Engineer: The target is a YdgH/BhsA/McbA-like domain-containing protein from Gammaproteobacteria, and this is its sequence: MKKLMFGPIVLAAALLSGCATEMSDRASHVQIIDQAQASQYQFVANVTGTSSLSGVSRQTGYQNAIYEALDKAAGIGAQYVVIDPKSSPSYWATGQVVRATAYKNK
The starting binder is an antibody Fv, with heavy chain HC and light chain LC: VH: EVQLQESGPGLVKPGGSLSLSCAASGFLFRFSAMSWVRQTPERGLEWVAYIGVSGVAFYAPSTVKGRFTVSRDNAKNTLYLQMNSLTSEDTAVYYCAAGDVVMQTYFAYWGQGTLVTVSS VL: DIQMTQSPASLSASVGDRVTITCRASENIKTFLAWYQQKPGKSPKLLVYNANGLQEGVPSRFSGSGSGTDFSLTISSLQPEDFATYYCQHVDYGGYTFGSGTKLEIK

Predicted complex (target, then binder):
Amino acid sequence: MKKLMFGPIVLAAALLSGCATEMSDRASHVQIIDQAQASQYQFVANVTGTSSLSGVSRQTGYQNAIYEALDKAAGIGAQYVVIDPKSSPSYWATGQVVRATAYKNK
Amino acid sequence: EVQLQESGPGLVKPGGSLSLSCAASGFLFRFSAMSWVRQTPERGLEWVAYIGVSGVAFYAPSTVKGRFTVSRDNAKNTLYLQMNSLTSEDTAVYYCAAGDVVMQTYFAYWGQGTLVTVSS
Amino acid sequence: DIQMTQSPASLSASVGDRVTITCRASENIKTFLAWYQQKPGKSPKLLVYNANGLQEGVPSRFSGSGSGTDFSLTISSLQPEDFATYYCQHVDYGGYTFGSGTKLEIK
């Protein structure tokens, strides 16, 4: 058992607090759904998540952009999002953009 | 390359319990809905359970009758199925299946399947 | 519970034939239906989503149609590699039901 174990919460806080791409608790409760299912719910707004990561880091950038989109959806009271399929990872772009449509229960 | 790998085959006696796991790689597991589907020659494909990105679970009501629990560990990219009070009718090949970020209810990715045998 | 009635249970056809497999839902399921292909000893493969959407990598000879309660999968020109069992599936955020399957045999 290494002494490094009692530091991870405290030491990691600086790195986590400096990262805009951290999954928030409210974002973790937002469900991703298909466009076909969206008619069951009430439209709230379009939201966008972004990341400056690209090239070989494009998958991480895409993930971070999704986290941001989910957090924004939660912040406006939405419970569901549909991710735009055109929002796929891009190697050559200067970053990743995830466009989503946010919904709530009727 | 997407890979879904179910735990090895299982043999269990009637009334017993078994836990299946499915290790996932090559896709954004955290943002994909996951499902268990089972198959026999007589009954074909039968959906067993679904767990969404938020962790909300749904079960086949007539098939599992409250005996099965689906769960996911996003840190380990692993899907689980806890099966209790097993009977011979639960003998089947069990598949894990996954959607993707934009297609959560249609399963584009499948494991190879694992045989569960419930027999005396 | 939604019942999915799939027909025929089996069918034989020659290479080049046009074949149609049908699936009927016991209730209106809008377009919430998928079609899968499964070859012996293999996992299912998604062919069609949302009744008529063709999955990436699926040959254009496959097509899905229908809405409400009546759905079909058509193969416009049967190829030897299309020998398989085909399943329809009702998909919904709270439940899923497969049809009983159609075994397609090539003469």
Residue numbers run sequentially along each chain as shown. Where does the binder sit?

Analyst: Mostly on two target helices and the loop between Q31 and D34. HC F31 lies against target I32, Q63, I66, Y67 and L70. HC S54 meets H29 and Q31, HC T105 holds D34, and HC V101 and V102 reach I83. From the light chain, F32 touches A36 and Y93 covers Q31, I33 and Q37. Every structure here, and every verdict on binding, comes from computation; nothing has been measured.

Engineer: The first design combines HC S54G, M103L and T105N with LC G53I. S54 hydrogen-bonds to target Q31 and rests on H29, T105 hydrogen-bonds to D34, M103 only grazes D34, and G53 has no steady contact. Is it an improvement over the best design so far, which is the start?

Analyst: No, it's predicted to be a large step backward, so the start stays. No reliable pose emerges, so there are no new contacts to read. One possible reason is that G54 has no side chain to rest on H29 and Q31, but four changes came together.

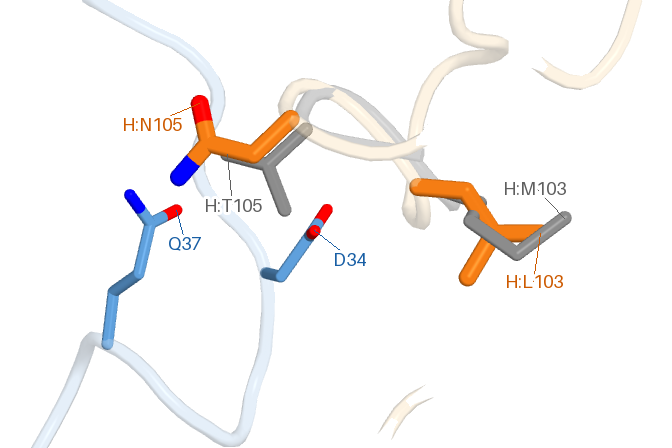
Close-up of HC T105N and M103L laid onto the earlier design's pose, with the old side chains gray, the new ones orange and target D34 and Q37 blue. In every panel, a dashed line is a polar contact in that particular model; the discussion ignores those that don't recur across predictions.

Engineer: Next, from the start again: HC S54G, F58H and V102T. F58, in CDR-H2, has no steady contact, while V102, in CDR-H3, lies against target I83 and P85. How would you characterise the binding?

Analyst: Impaired, by prediction, though less drastically than in the first design. The start is kept. T102 still covers I83 and P85, and H58 touches nothing steadily. G54 makes only glancing contact with S28, H29 and V30, and neighbouring HC V53 loses its backbone hydrogen bond to Q31. The weakened grip around Q31 probably matters.

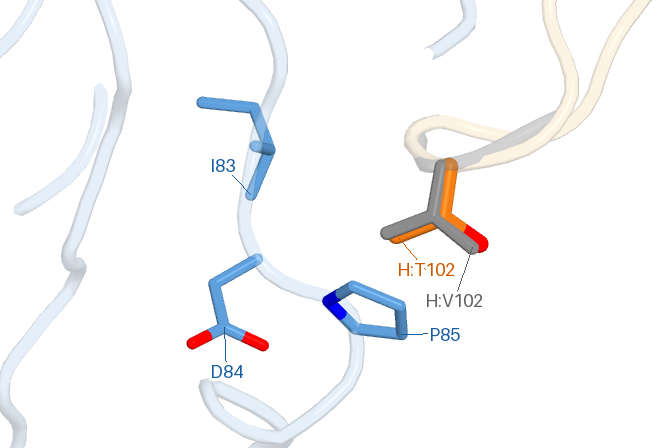
Close-up of HC V102T with target I83, D84 and P85.

Engineer: Now three light-chain changes: K30D, F32M and Y93D. K30 just reaches target S39, F32 sits on A36, and Y93 hydrogen-bonds to Q31 and covers I33 and Q37. A colleague thinks this binds more poorly than the best design so far. Is that right?

Analyst: Yes, your colleague is right as far as the predictions go, and the gap is large. The start remains the best. The modelled interface is too uncertain to give new contacts. D93 would put a charge where an aromatic ring rested on I33, which may hurt, but the three effects can't be separated.

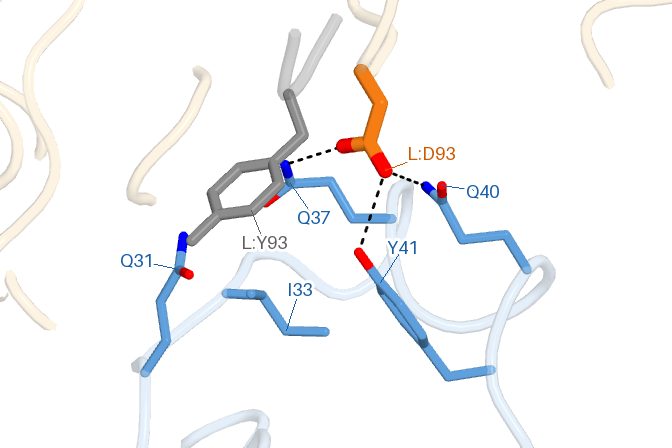
Close-up of LC Y93D with target Q31, I33, Q37, Q40 and Y41.

Engineer: The next design has two CDR-H3 changes, HC M103L and T105I. M103 is marginal at target D34; T105 bonds to D34 through both backbone and side chain. Is this one an improvement?

Analyst: No, the prediction is a big step backward, and the start carries on. With no trustworthy pose, the contacts don't explain why. I105 can't make the side-chain hydrogen bond that T105 made, but the result belongs to the pair, not to either change.

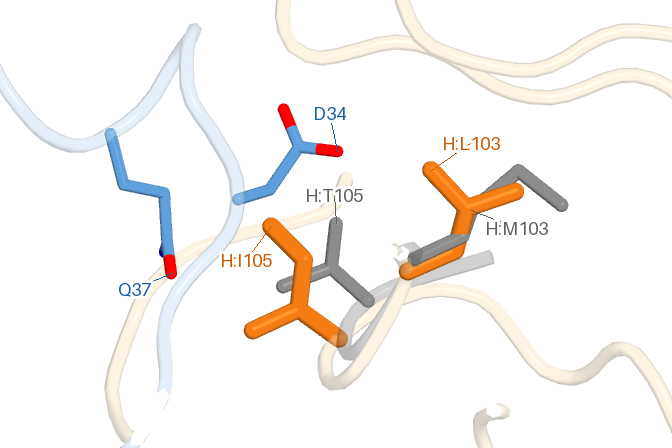
Close-up of HC T105I and M103L with target D34 and Q37.

Engineer: Then HC F31T and T105D with LC Y93E. These replace the aromatic ring on target I32, Q63, I66, Y67 and L70, the D34 contact, and the tyrosine over Q31, I33 and Q37. How does binding come out?

Analyst: Badly impaired, according to the model, so nothing is carried forward. Again the interface can't be placed with confidence. D105 would bring a negative charge up to the negative D34, a likely penalty, though the other two changes may contribute.

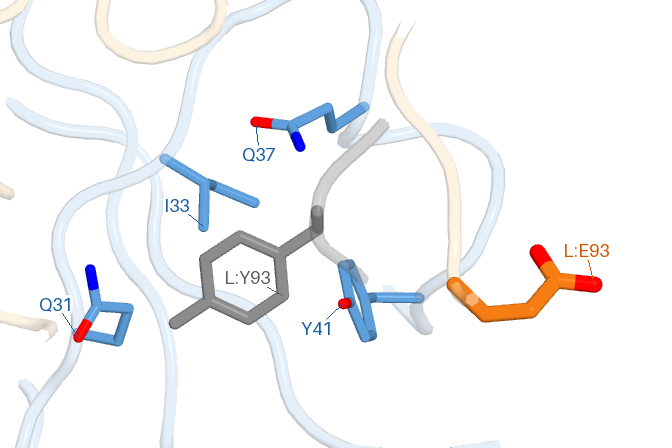
Close-up of LC Y93E laid onto the earlier design's pose, with target Q31, I33, Q37 and Y41.

Engineer: Another heavy-chain set: L28I, S54G, M103I and T105N. L28, in CDR-H1, leans on target Y62; the other three touch H29, Q31 and D34 as before. My colleague expects weaker binding than the best design so far. Do you agree?

Analyst: Yes, the predictions side with your colleague, by a wide margin. The start still stands. No dependable pose is available. S54G is present again, and the missing side chain at H29 and Q31 is a plausible cause, but not an isolated one.

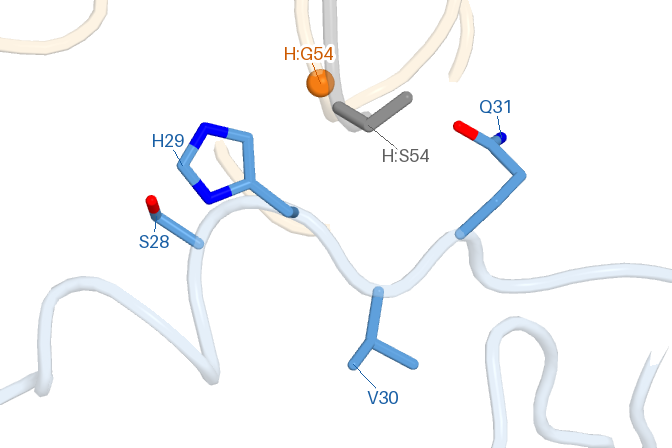
Close-up of HC S54G laid onto the earlier design's pose, with target S28, H29, V30 and Q31.

Engineer: HC G52T, V53I and T105A come with LC D92S. G52 grazes target Q31, V53 bonds to Q31 through its backbone and covers I32, T105 holds D34, and D92 lightly meets Q37 and Q40. Better than the best design so far?

Analyst: No, it's modelled as far worse, and the start is unchanged. The new contacts can't be read with any confidence. A105 is smaller than threonine and offers less to rest against D34, which may be part of it.

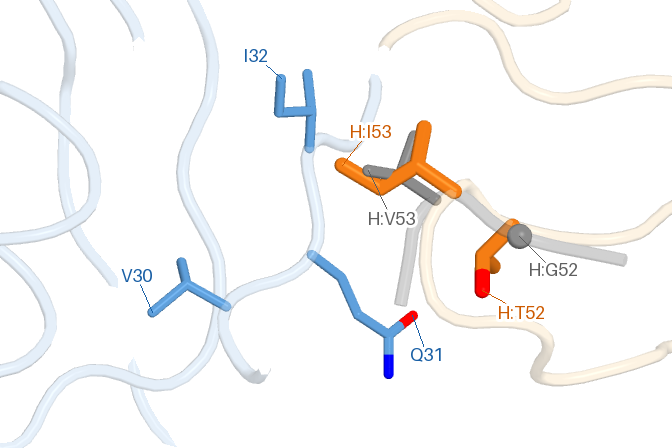
Close-up of HC V53I and G52T with target V30, Q31 and I32.

Engineer: Next, HC R30Q, V53T and T105I. R30 lies on target M23, V53 is at Q31 and I32, and T105 is at D34. What is the binding outcome?

Analyst: Improved binding, by prediction, so all three changes carry forward. Q30 hydrogen-bonds to Q63 and Y67, and T53's side chain bonds to the backbone of I32. I105 keeps its backbone bond to D34 and also covers Q37. There are losses: S54's backbone bond to Q31 and V102's contact with I83. The new polar contacts from Q30 and T53 probably outweigh them.

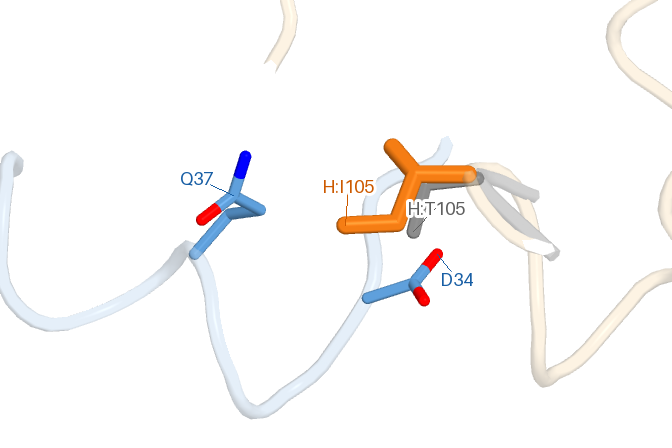
Close-up of HC T105I with target D34 and Q37.

Engineer: On that new best design come HC F31Y, S54E and V101Y, plus LC D92G. F31 sits among target I32, Q63, I66 and Y67, S54 meets H29 and Q31, V101 rests on I83, and D92 now has no steady contact. Does it bind more poorly, as my colleague says?

Analyst: Yes, and by a lot, if the predictions hold. The best design stays put. The pose is too unsure to list contacts. Y31 would add a polar hydroxyl beside greasy I32 and I66, a possible cost, but the changes aren't separated.

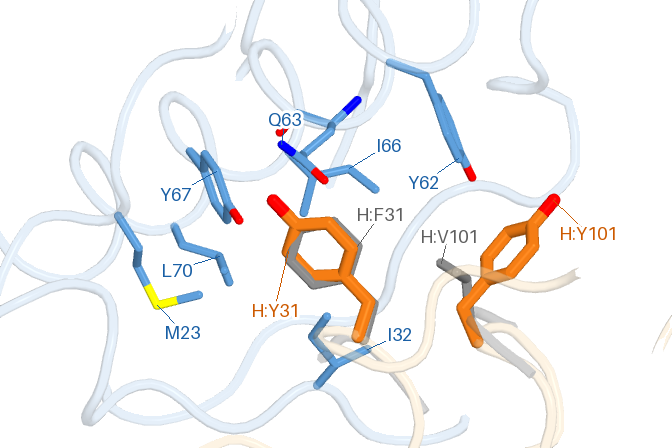
Close-up of HC F31Y and V101Y laid onto the earlier design's pose, with target M23, I32, Y62, Q63, I66, Y67 and L70.

Engineer: Then HC T53D and V56Y with LC N50Y and Y93P. T53 bonds to the backbone of target I32, V56 grazes Q31, N50 grazes A36, and Y93 covers I33 and Q37. Is that an improvement?

Analyst: No, a severe step backward is expected, and none of it is kept. No contact can be assigned reliably. D53 puts a negative charge where an uncharged side chain was bonding, which may be unfavorable; the rest can't be untangled.

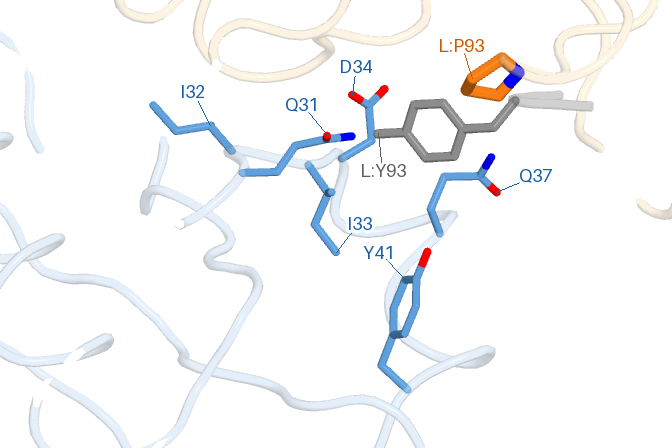
Close-up of LC Y93P laid onto the earlier design's pose, with target Q31, I32, I33, D34, Q37 and Y41.

Engineer: HC V102S now pairs with LC Y93G. V102 rests on target P85, and Y93 on I33 and Q37. How would you describe binding?

Analyst: Improved, on the predictions, and both changes are kept. S102 still rests on P85. G93 makes no steady contact, so the tyrosine's contacts seem dispensable here. HC Q104 gains contact with D34, which may help, but the contacts explain the gain only in part.

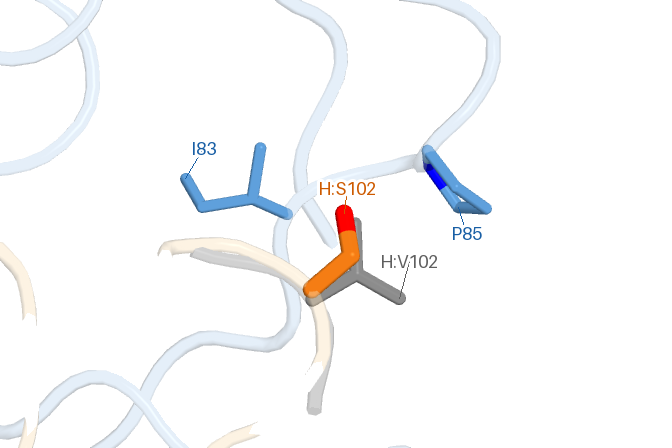
Close-up of HC V102S with target I83 and P85.

Engineer: From there, HC F31P and S54R with LC F32L. F31 is still among target I32, Q63, I66 and Y67, S54 on H29 and Q31, and LC F32 on A36. My colleague suspects poorer binding. True?

Analyst: True, as predicted, and the drop is large. The best design so far is retained. The complex has no pose worth reading. P31 has no aromatic ring to fill the space between I66 and Y67, a likely loss, though it shares the blame with two other changes.

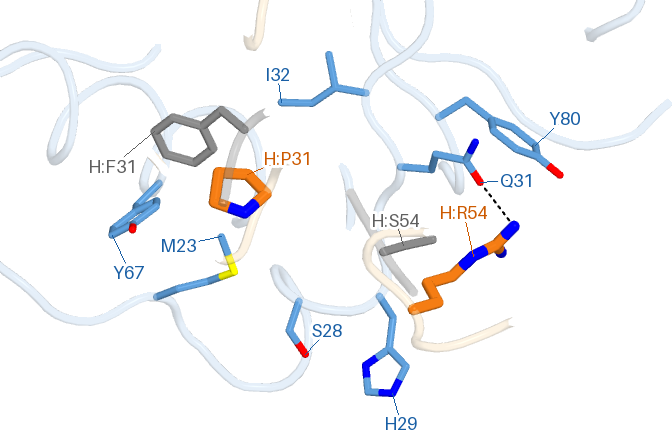
Close-up of HC F31P and S54R with target M23, S28, H29, Q31, I32, Y67 and Y80.

Engineer: HC S102K and I105N come next. S102 touches target P85; I105 bonds to D34 through its backbone and covers Q37. Does this improve on the best design so far?

Analyst: No, it's computed to be far worse, so S102 and I105 stay. Yet the contacts look rich: K102 bonds to the backbone of P85 and S87 and to S88, while N105 bonds to D34 through backbone and side chain. Contact with Q37 is lost, but that hardly accounts for so large a drop. The contacts don't explain it.

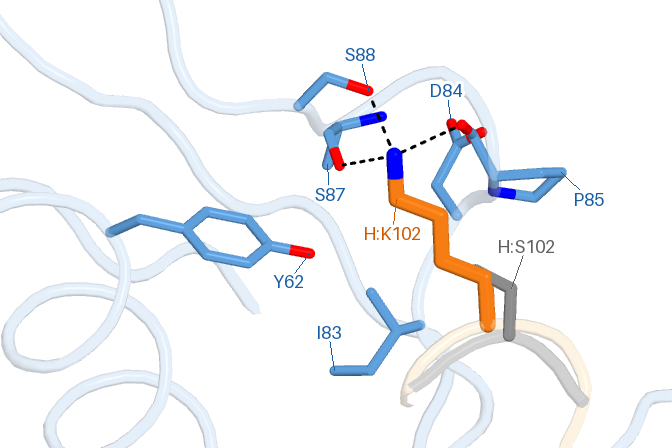
Close-up of HC S102K with target Y62, I83, D84, P85, S87 and S88.

Engineer: Four heavy-chain changes follow: G52S, S54A, V56T and M103L. G52 and V56 graze target Q31, S54 meets H29 and Q31, and M103 grazes D34. What happens to binding?

Analyst: Improved binding is predicted, and all four carry forward. S52 now rests on Q31, and A54 still covers H29 and Q31 without the serine's hydrogen bond. L103 gains a backbone bond to D34, T56 has no steady contact, and HC L28 also reaches Q63. The added contacts probably help, but no single change earns the credit.

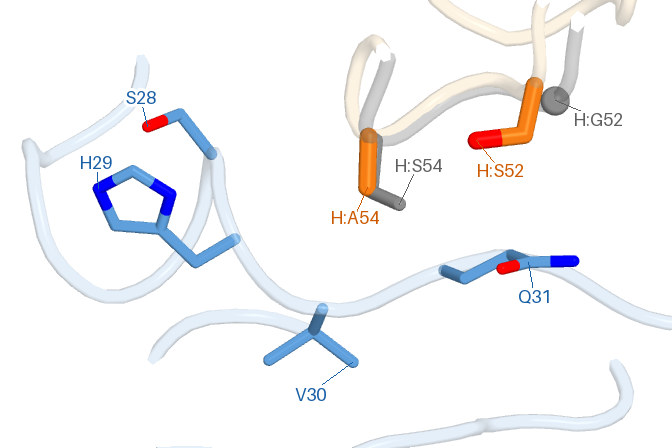
Close-up of HC S54A and G52S with target S28, H29, V30 and Q31.

Engineer: Now HC A54R and I105G. A54 lies on target H29 and Q31; I105 bonds to D34 and covers Q37. Is my colleague right that this is poorer?

Analyst: Yes, much poorer by prediction, so A54 and I105 remain. R54 bonds to the backbone of H29 and rests on Q31, but G105 only brushes D34. The whole pose shifts: F31 trades Q63 for M23, Q30 loses its bond to Q63, and S52 leaves Q31. G105 has no side chain to hold Q37, a plausible contributor.

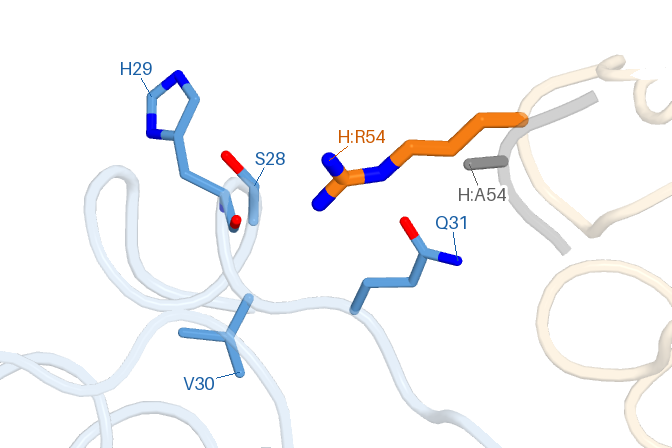
Close-up of HC A54R, with the old binder laid onto the new pose and target S28, H29, V30 and Q31.

Engineer: With no more changes to compare, which design comes out best?

Analyst: The one with HC R30Q, G52S, V53T, S54A, V56T, V102S, M103L and T105I, plus LC Y93G. It's predicted to bind far better than the start. Its sequence is: VH: EVQLQESGPGLVKPGGSLSLSCAASGFLFQFSAMSWVRQTPERGLEWVAYISTAGTAFYAPSTVKGRFTVSRDNAKNTLYLQMNSLTSEDTAVYYCAAGDVSLQIYFAYWGQGTLVTVSS VL: DIQMTQSPASLSASVGDRVTITCRASENIKTFLAWYQQKPGKSPKLLVYNANGLQEGVPSRFSGSGSGTDFSLTISSLQPEDFATYYCQHVDGGGYTFGSGTKLEIK

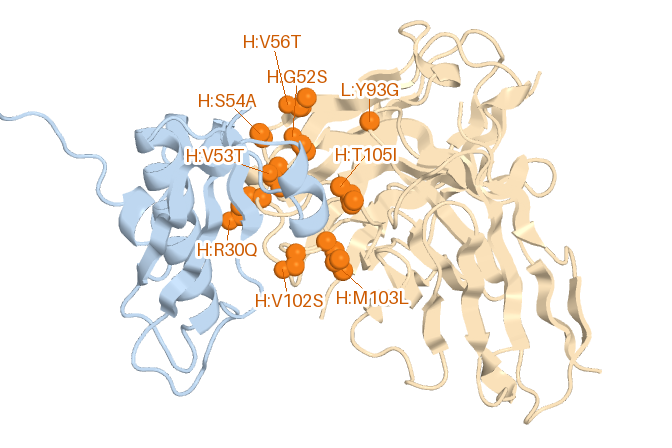
The whole final complex, with the target pale blue, the binder pale orange and the side chains that differ from the start shown as orange spheres.

Engineer: So what does this target want from a binder?

Analyst: The predictions favor an aromatic HC F31 among I32, Q63, I66 and Y67; threonine, tyrosine and proline there all appear in failed sets. They favor uncharged polar side chains at HC 30 and 53, as Q30 and T53, to bond with Q63, Y67 and the backbone of I32. HC 54 should be small but not bare: alanine suits H29 and Q31, while glycine, glutamate and arginine appear only in losing designs.

At HC 105, isoleucine covers Q37 while the backbone holds D34. Asparagine, aspartate, alanine and glycine all fare badly in company. Context counts, though: L103 and I105 fail together on the start, yet both sit in the best design.

HC V101 on I83 and LC F32 on A36 are worth keeping, since their replacements appear only in losing sets. LC 93 can be glycine, while acids and proline there look risky. Most changes came in groups, so these are leanings, not proofs.